Student: One methionine on a helix of this target is surrounded by nanobody side chains. The target is a response regulatory domain-containing protein from candidate phyla bacteria.

Its sequence is: MDILIVDDEAVLAAMVLMMLNGRGYHASVAGDGRRAAEMIKMDPPDLVISDLAMPTMDGLQLLEWLRNHRSLDKVKFMIMTGKQNVLGPLKRHSIEADDSIAKPFTEEQLLAKVIKLIGHPAKKE

The starting nanobody is: QVQLVESGGGVVQAGGSLRLSCAASGSDDPILIMAWYRQAPGNVRRLVAAIDNSLKIPNYEDSVRGRFTISRDNAENTVSLQMNSLKPEDTAIYYCNVVLQDRRTGEQTVSWGQGTQVTVSS

Here is the predicted structure of the unmutated complex.
Amino acid sequence: MDILIVDDEAVLAAMVLMMLNGRGYHASVAGDGRRAAEMIKMDPPDLVISDLAMPTMDGLQLLEWLRNHRSLDKVKFMIMTGKQNVLGPLKRHSIEADDSIAKPFTEEQLLAKVIKLIGHPAKKE
Amino acid sequence: QVQLVESGGGVVQAGGSLRLSCAASGSDDPILIMAWYRQAPGNVRRLVAAIDNSLKIPNYEDSVRGRFTISRDNAENTVSLQMNSLKPEDTAIYYCNVVLQDRRTGEQTVSWGQGTQVTVSS
């Protein structure tokens, strides 16, 4: 898969999935960070797009988990943010996401950031 | 497996109107989103309008806002796109698109219609 979407809000995840699939990326959805970690181990994506606030295992915990696995060091990570401030937890561990996107966002805003991080999709339709 | 049947495409003069319709059948899984995409010659496929199953809040591409209206009928699993004040730049193949969620696993999948041509002559 090209992209893993991690969000516990099913309709929001479906919107992101639709937008990425519509551009030609192969994307999948995980409802929480624990499921996301399982999926990444089985099939490492080029990019993880994760909501920050999730039950069970949040987006910062998932990012930290990812960065602690050297075999996954090429996986890009983008945080989807609301109005919440995210500066504190990232500074504690010197762990940084590759980018972030503020909700709400347009398809154009999403795709511009995805293309910057992982390039254009290899195939269309 | 869901099947999407599109209708309503055709040729129309600039300033005219068309109504696209798409009916989804063959699955009992919830359809979280129904949407229309379009692809003009030489361009990537782009979102035109989308509508969720819960609050039915429409989402529109900026260039169609105020001219196009998306609506869905959850009982019939049908999405429609009313296209008013059509312009030559609206000429494209229009695709119906849905996102389903598997009732058992929660897995989300995307399905596409075969597309319908809309041609707006100047």
């Amino acid at each position: 898969m090209d992209i893993l979407i991690v969000d516990d809000e099913a309709v929001l995840a479906a919107m992101v999935l639709m937008m990425l699939n519509g551009r030609g990326y192969h994307a999948s959805v995980a409802g929480d960070g624990r499921r996301a970690a399982e999926m990444i181990k089985m099939d490492p994506p080029d990019l993880v797009i994760s909501d920050l606030a999730m039950p069970t295992m949040d987006g910062l915990q998932l990012l930290e988990w990812l960065r602690n696995h050297r075999s996954l060091d090429k996986v890009k990570f983008m945080i989807m943010t609301g109005k919440q401030n995210v500066l504190g937890p990232l500074k504690r561990h010197s762990i940084e996401a590759d980018d972030s996107i503020a909700k709400p966002f347009t398809e154009e805003q999403l795709l511009a950031k995805v293309i910057k991080l992982i390039g254009h999709p290899a195939k269309k339709e | 497996q869901v099947q999407l049947v599109e209708s309503g495409g055709g040729v129309v003069q600039a300033g005219g109107s068309l109504r696209l319709s798409c009916a989804a059948s063959g699955s009992d899984d919830p359809i979280l989103i129904m949407a229309w995409y379009r692809q003009a010659p030489g361009n990537v496929r782009r979102l035109v309008a989308a509508i969720d199953n819960s609050l039915k809040i429409p989402n529109y591409e900026d260039s169609v806002r105020g001219r196009f209206t998306i609506s869905r009928d959850n009982a019939e699993n049908t999405v429609s796109l009313q296209m008013n004040s059509l312009k030559p730049e609206d000429t494209a193949i229009y695709y119906c698109n849905v996102v389903l969620q598997d009732r058992r696993t929660g897995e989300q999948t995307v399905s596409w219609g075969q597309g319908t041509q809309v041609t707006v002559s100047s």

Numbering sequentially along each chain, what does that methionine touch?

Tutor: It is the target's M18, and it meets the binder's I33, A35, Y37, L47, N97 and V99. Every structure and binding effect here comes from a computer model's assessment of the interface, and none is measured.

Student: The first candidate is N97L, in the binder's CDR3, where the asparagine rests against M18. What happens?

Tutor: Predicted affinity is much lower. Leucine still touches M18, but the binder's Y37 loses its hydrogen bond to the target's E107, and the binder's L32 and A50 lose contact with the target's A10 and M15. Although leucine suits methionine chemically, its shape may shift how the binder sits.

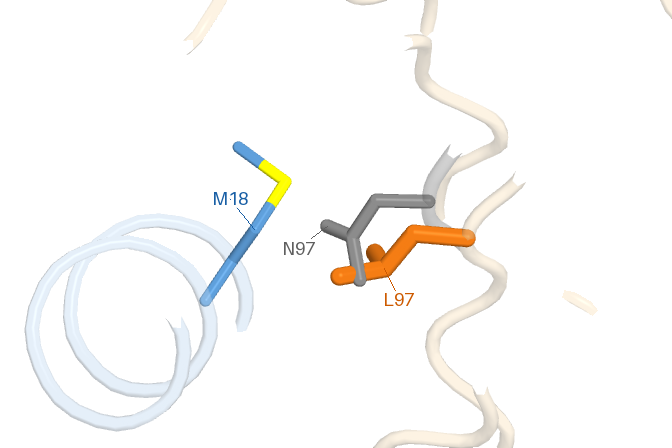
N97L beside the target's M18, with the old side chain gray, the new one orange and target residues blue. Throughout, dashed lines are the polar contacts of just the one model drawn; the description keeps to bonds found in a majority of the models.

Student: What about V110H? That CDR3 valine lies against the target's L17 and N21.

Tutor: It gives far lower predicted affinity. The model finds no reliable placement for the binder, so there are no contacts to interpret. A larger, more polar ring may fit poorly beside L17.

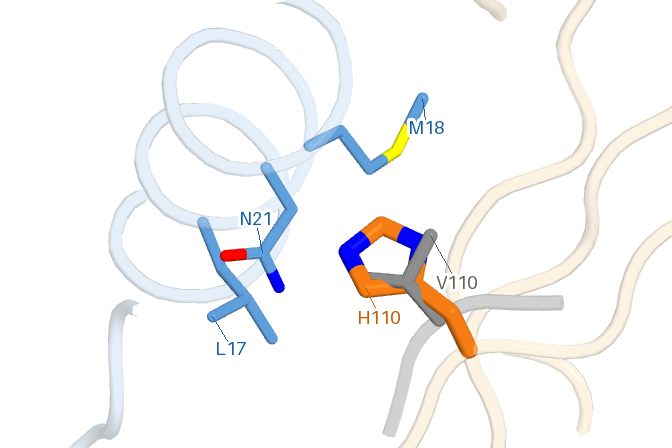
V110H with the target's L17, M18 and N21.

Student: In CDR2, the binder's N53 only grazes the target's V11. How does N53E fare?

Tutor: Predicted affinity is higher, and this candidate becomes the parent. The glutamate makes no consistent contact with the target, so the contacts leave the gain unexplained.

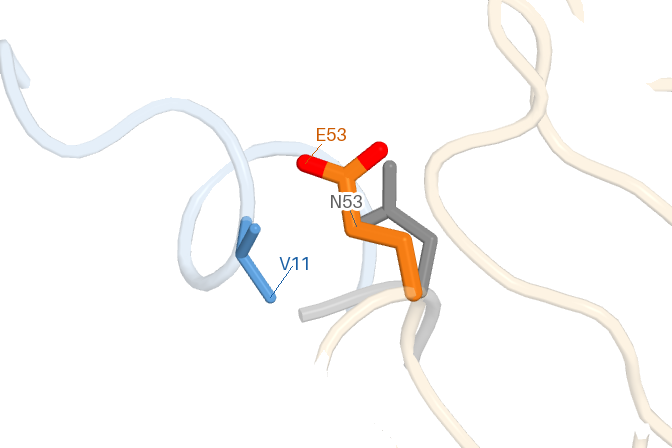
N53E near the target's V11.

Student: On that parent, what does V110A do to the valine's hold on L17 and N21?

Tutor: The candidate has much lower predicted affinity. Alanine keeps N21 but no longer reaches L17, and a contact the parent makes between the binder's N59 and the target's M15 disappears. Valine's two methyl groups probably supply nonpolar packing that alanine cannot.

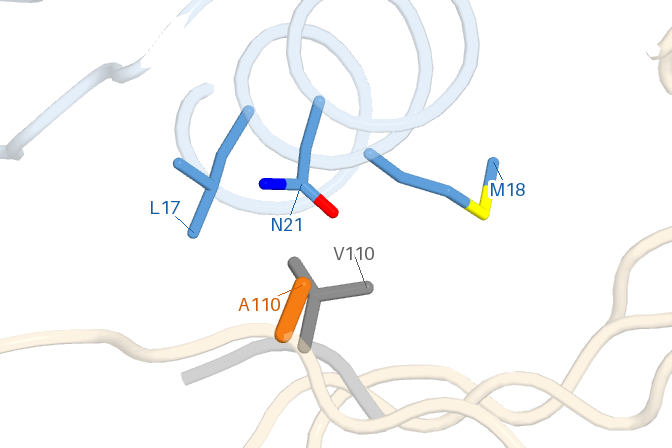
V110A with the target's L17, M18 and N21.

Student: D102S replaces a CDR3 aspartate that has no regular partner on the target. What follows?

Tutor: Predicted affinity is about the same, so the parent stays. Serine finds no partner either, which suggests this charge contributes little.

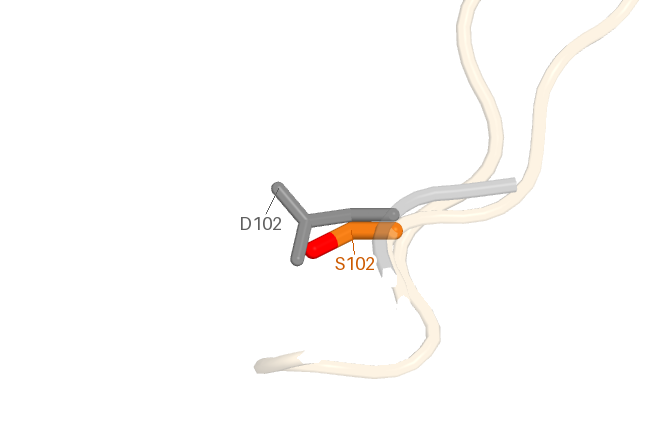
D102S, with no target residue close enough to draw.

Student: And V110P, putting proline where valine meets L17 and N21?

Tutor: Predicted affinity ends up far lower. Proline touches both residues, yet the binder's L47 comes away from M18, and its N59 from M15. Proline restricts the backbone and lacks an amide hydrogen, so it may distort CDR3 even while preserving the local contacts.

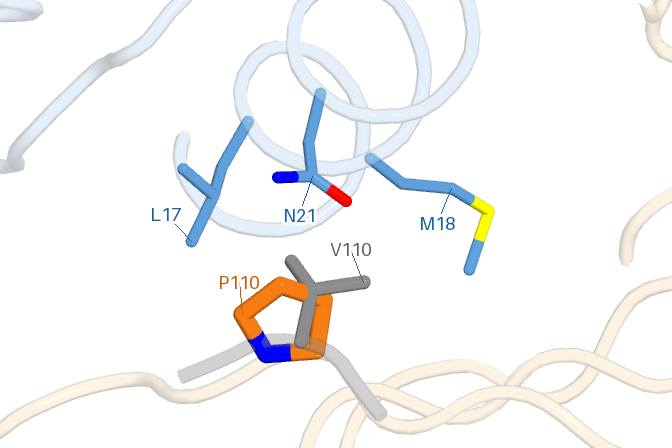
V110P with the target's L17, M18 and N21.

Student: The binder's Q108, in CDR3, hydrogen-bonds to the backbone of the target's A10 and A14 and lies against A14 and V29. What does Q108M give?

Tutor: Higher predicted affinity, making N53E+Q108M the parent. Methionine gives up the hydrogen bonds and settles against A10, A13, A14 and V29. Three alanines and a valine form a nonpolar patch, which a flexible, hydrophobic side chain likely suits better than an amide.

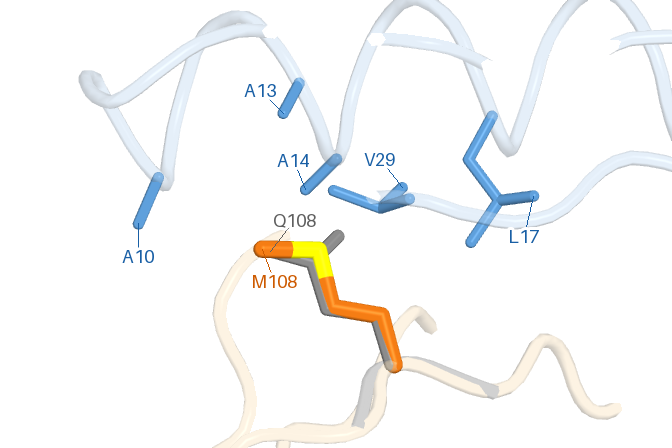
Q108M with the target's A10, A13, A14, L17 and V29.

Student: Then M108I swaps the methionine on those alanines and V29 for isoleucine. How does it compare?

Tutor: Predicted affinity is far lower, and the binder has no dependable modelled position. Hydrophobicity alone seems insufficient. Glutamine and methionine are both long and unbranched near the backbone, whereas the shorter isoleucine branches immediately and may not reach into the patch.

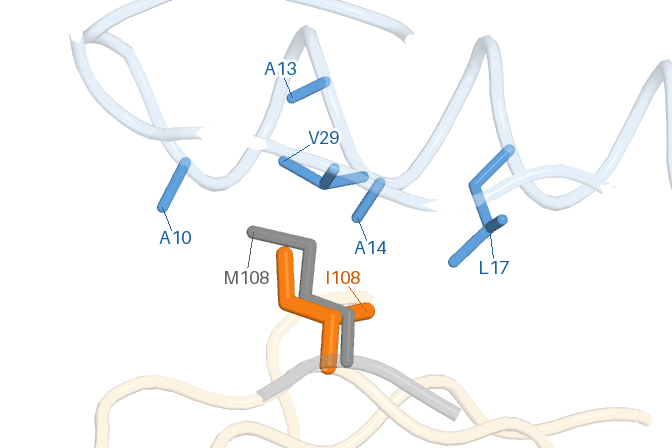
M108I with the target's A10, A13, A14, L17 and V29.

Student: What comes of S54G, at a CDR2 serine with no lasting target contact?

Tutor: There is little change in predicted affinity, and the parent keeps serine. Glycine also stays clear of the target, and any added flexibility appears unimportant.

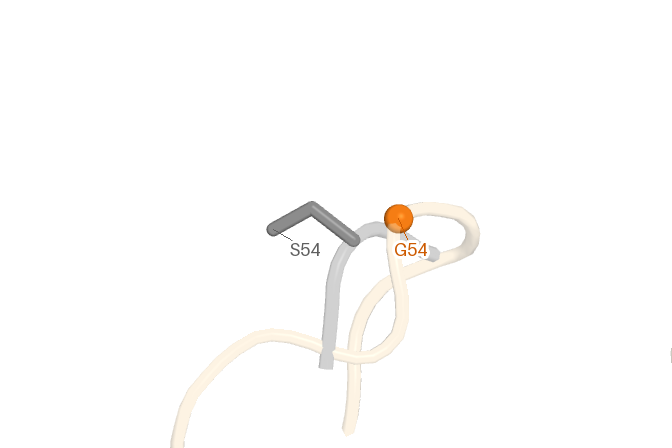
S54G, with no target residue near enough to show.

Student: The binder's P58, also in CDR2, makes no consistent contact. What about P58Q?

Tutor: Predicted affinity stays roughly level, so the edit is not kept. Glutamine picks up no contact, and the interface does not seem to depend on proline's rigidity here.

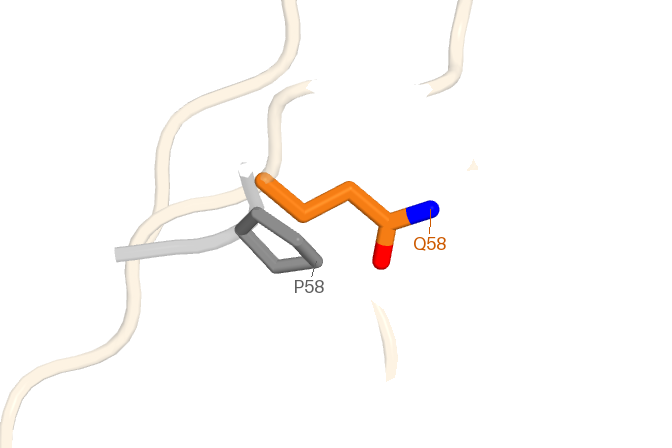
P58Q, with no target residue within drawing range.

Student: A50K changes a CDR2 alanine that sits against the target's M15. What is the result?

Tutor: Much lower predicted affinity. Lysine only brushes the target's M15 and M19. The binder also loses the hydrogen bond from Y37 to E107, the contact of L47 with M18, and that of V44 with the target's R23. A long, charged side chain probably cannot fit against these methionines without displacing the binder.

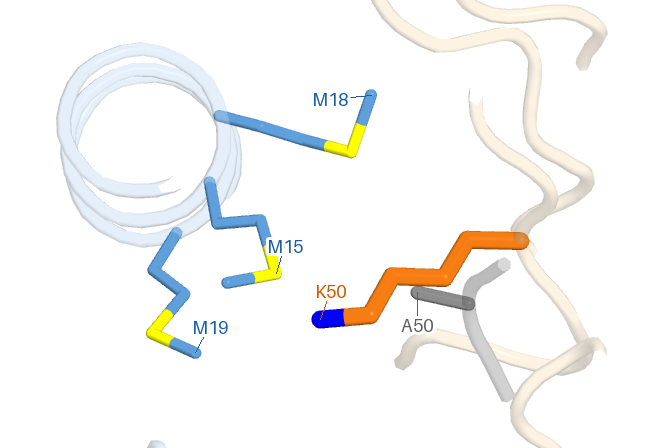
A50K with the target's M15, M18 and M19.

Student: Over in CDR1, the binder's D28 has no stable target contact. How does D28T do?

Tutor: It leaves predicted affinity essentially unchanged, and the parent stands. Threonine does not engage the target either, so neither side chain seems involved in recognition.

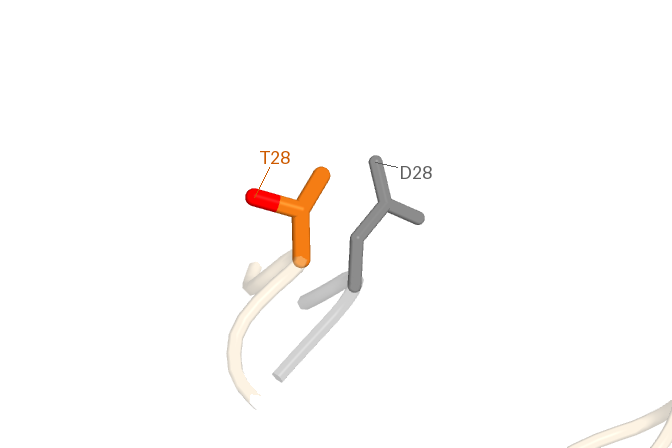
D28T, with no target residue close enough to draw.

Student: What of K56R, at a CDR2 lysine that has no steady partner across the interface?

Tutor: Candidate and parent have similar predicted affinity, so lysine remains. Arginine keeps the positive charge and likewise forms no lasting contact.

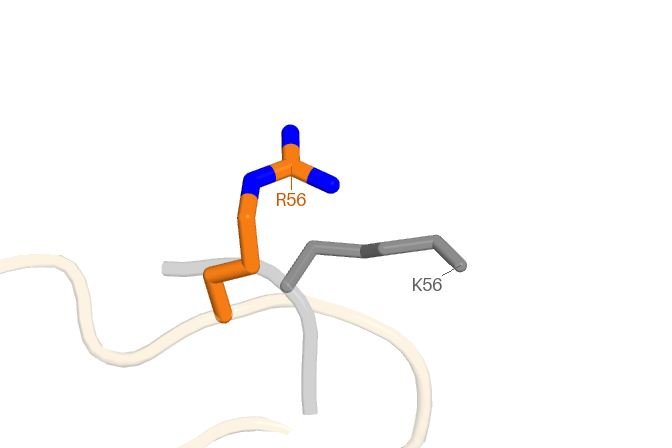
K56R, with no target residue near enough to show.

Student: The binder's D52, in CDR2, rests on the target's V11. What happens with D52M?

Tutor: Predicted affinity is lower. Methionine still touches V11 and gains no other partner. The contacts do not show why it does worse, though the longer side chain may be hard to accommodate.

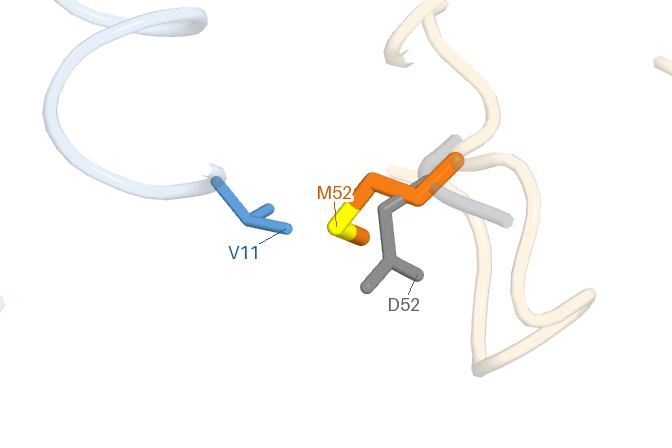
D52M beside the target's V11.

Student: And D52F, with an aromatic ring replacing that aspartate on V11?

Tutor: Here predicted affinity is far lower. Phenylalanine reaches both V11 and M15, but the binder's A50 loses M15, and both Y37 and the backbone of L47 lose their hydrogen bonds to the target's E107. The ring may wedge the surfaces apart, gaining one contact at the expense of others.

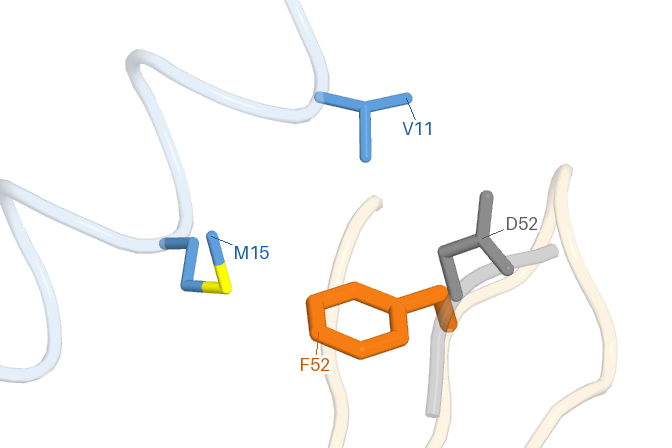
D52F with the target's V11 and M15.

Student: I33L alters a CDR1 isoleucine that touches the target's A14, M15 and M18. Where does that land?

Tutor: At about the parent's predicted affinity, so it is not carried forward. Leucine holds the same three contacts. Elsewhere, the binder's R46 gains a salt bridge to the target's E108, while L47 loses M18. This spot seems to accept either branching pattern in a hydrophobic side chain of that size.

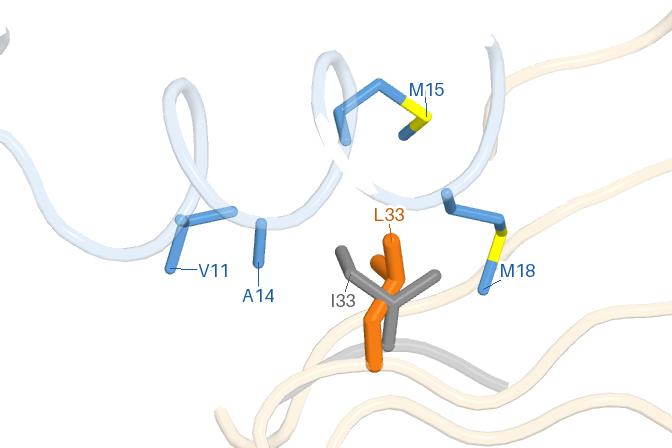
I33L with the target's V11, A14, M15 and M18.

Student: How about A50N, at the alanine lying against M15?

Tutor: Predicted affinity comes out lower, though the drop is smaller than with lysine. Asparagine just skims M15 and M18, and the binder's L47 again loses M18. Both replacements are larger and more polar than alanine, so either size or polarity could be responsible.

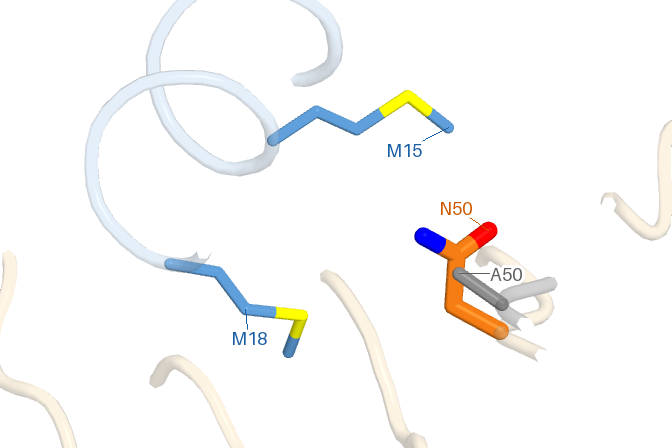
A50N with the target's M15 and M18.

Student: What does D52S do where the aspartate meets V11?

Tutor: It makes little difference to predicted affinity, and the parent keeps aspartate. Serine preserves the V11 contact, so the negative charge looks dispensable. Together with methionine and phenylalanine, this suggests the position prefers a small or polar side chain to a bulky hydrophobic one.

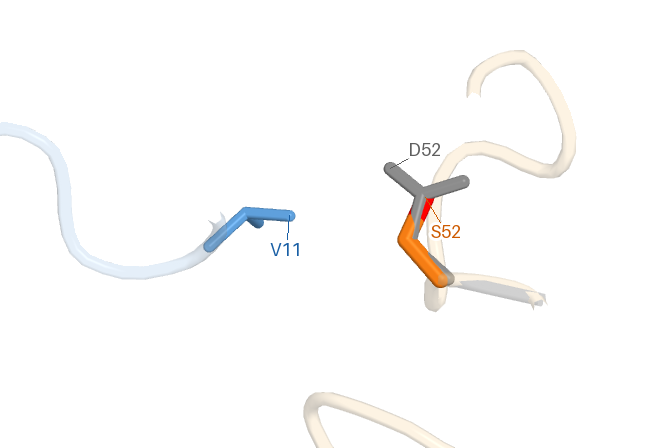
D52S beside the target's V11.

Student: Which design is best overall?

Tutor: N53E+Q108M. Its predicted affinity is much higher than that of the starting nanobody, and its interface is modelled with confidence.

Its sequence is: QVQLVESGGGVVQAGGSLRLSCAASGSDDPILIMAWYRQAPGNVRRLVAAIDESLKIPNYEDSVRGRFTISRDNAENTVSLQMNSLKPEDTAIYYCNVVLQDRRTGEMTVSWGQGTQVTVSS

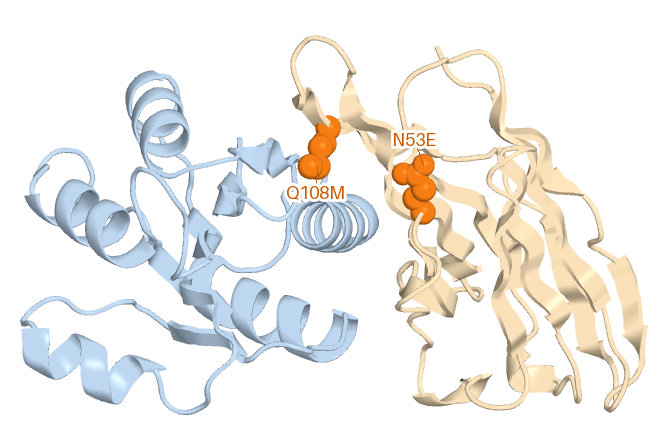
The final complex, with the target pale blue, the binder pale orange and the side chains changed by N53E+Q108M as orange spheres.

Student: So what does this target want from a binder?

Tutor: The predictions favor a close, largely nonpolar fit over the target's helical face around A14, M15 and M18. The binder's I33, A35, Y37, L47, N97 and V99 enclose M18. Isoleucine or leucine serves at 33, while asparagine is preferred to leucine at 97.

In CDR3, they favor a long, flexible methionine at 108 for the target's A10, A13, A14 and V29, and a compact valine at 110 for L17 and N21. In CDR2, they favor alanine at 50 against M15 and aspartate or serine at 52 against V11. Glutamate is favored at 53 for reasons the contacts do not reveal.

The binder's framework supplies the hydrogen bonds: Y37 to E107 and the backbone of M18, the backbone of L47 to E107, and W112 to N21. These positions are not edited, but several candidates with much lower predicted affinity lose a bond to E107.

The substitutions at the binder's 28, 54, 56, 58 and 102 make little predicted difference. What the predictions disfavor is larger polar residues at 50, bulky hydrophobic ones at 52, isoleucine at 108, and histidine, alanine or proline at 110. Even on this hydrophobic surface, a nonpolar side chain appears to help only where its length and shape fit.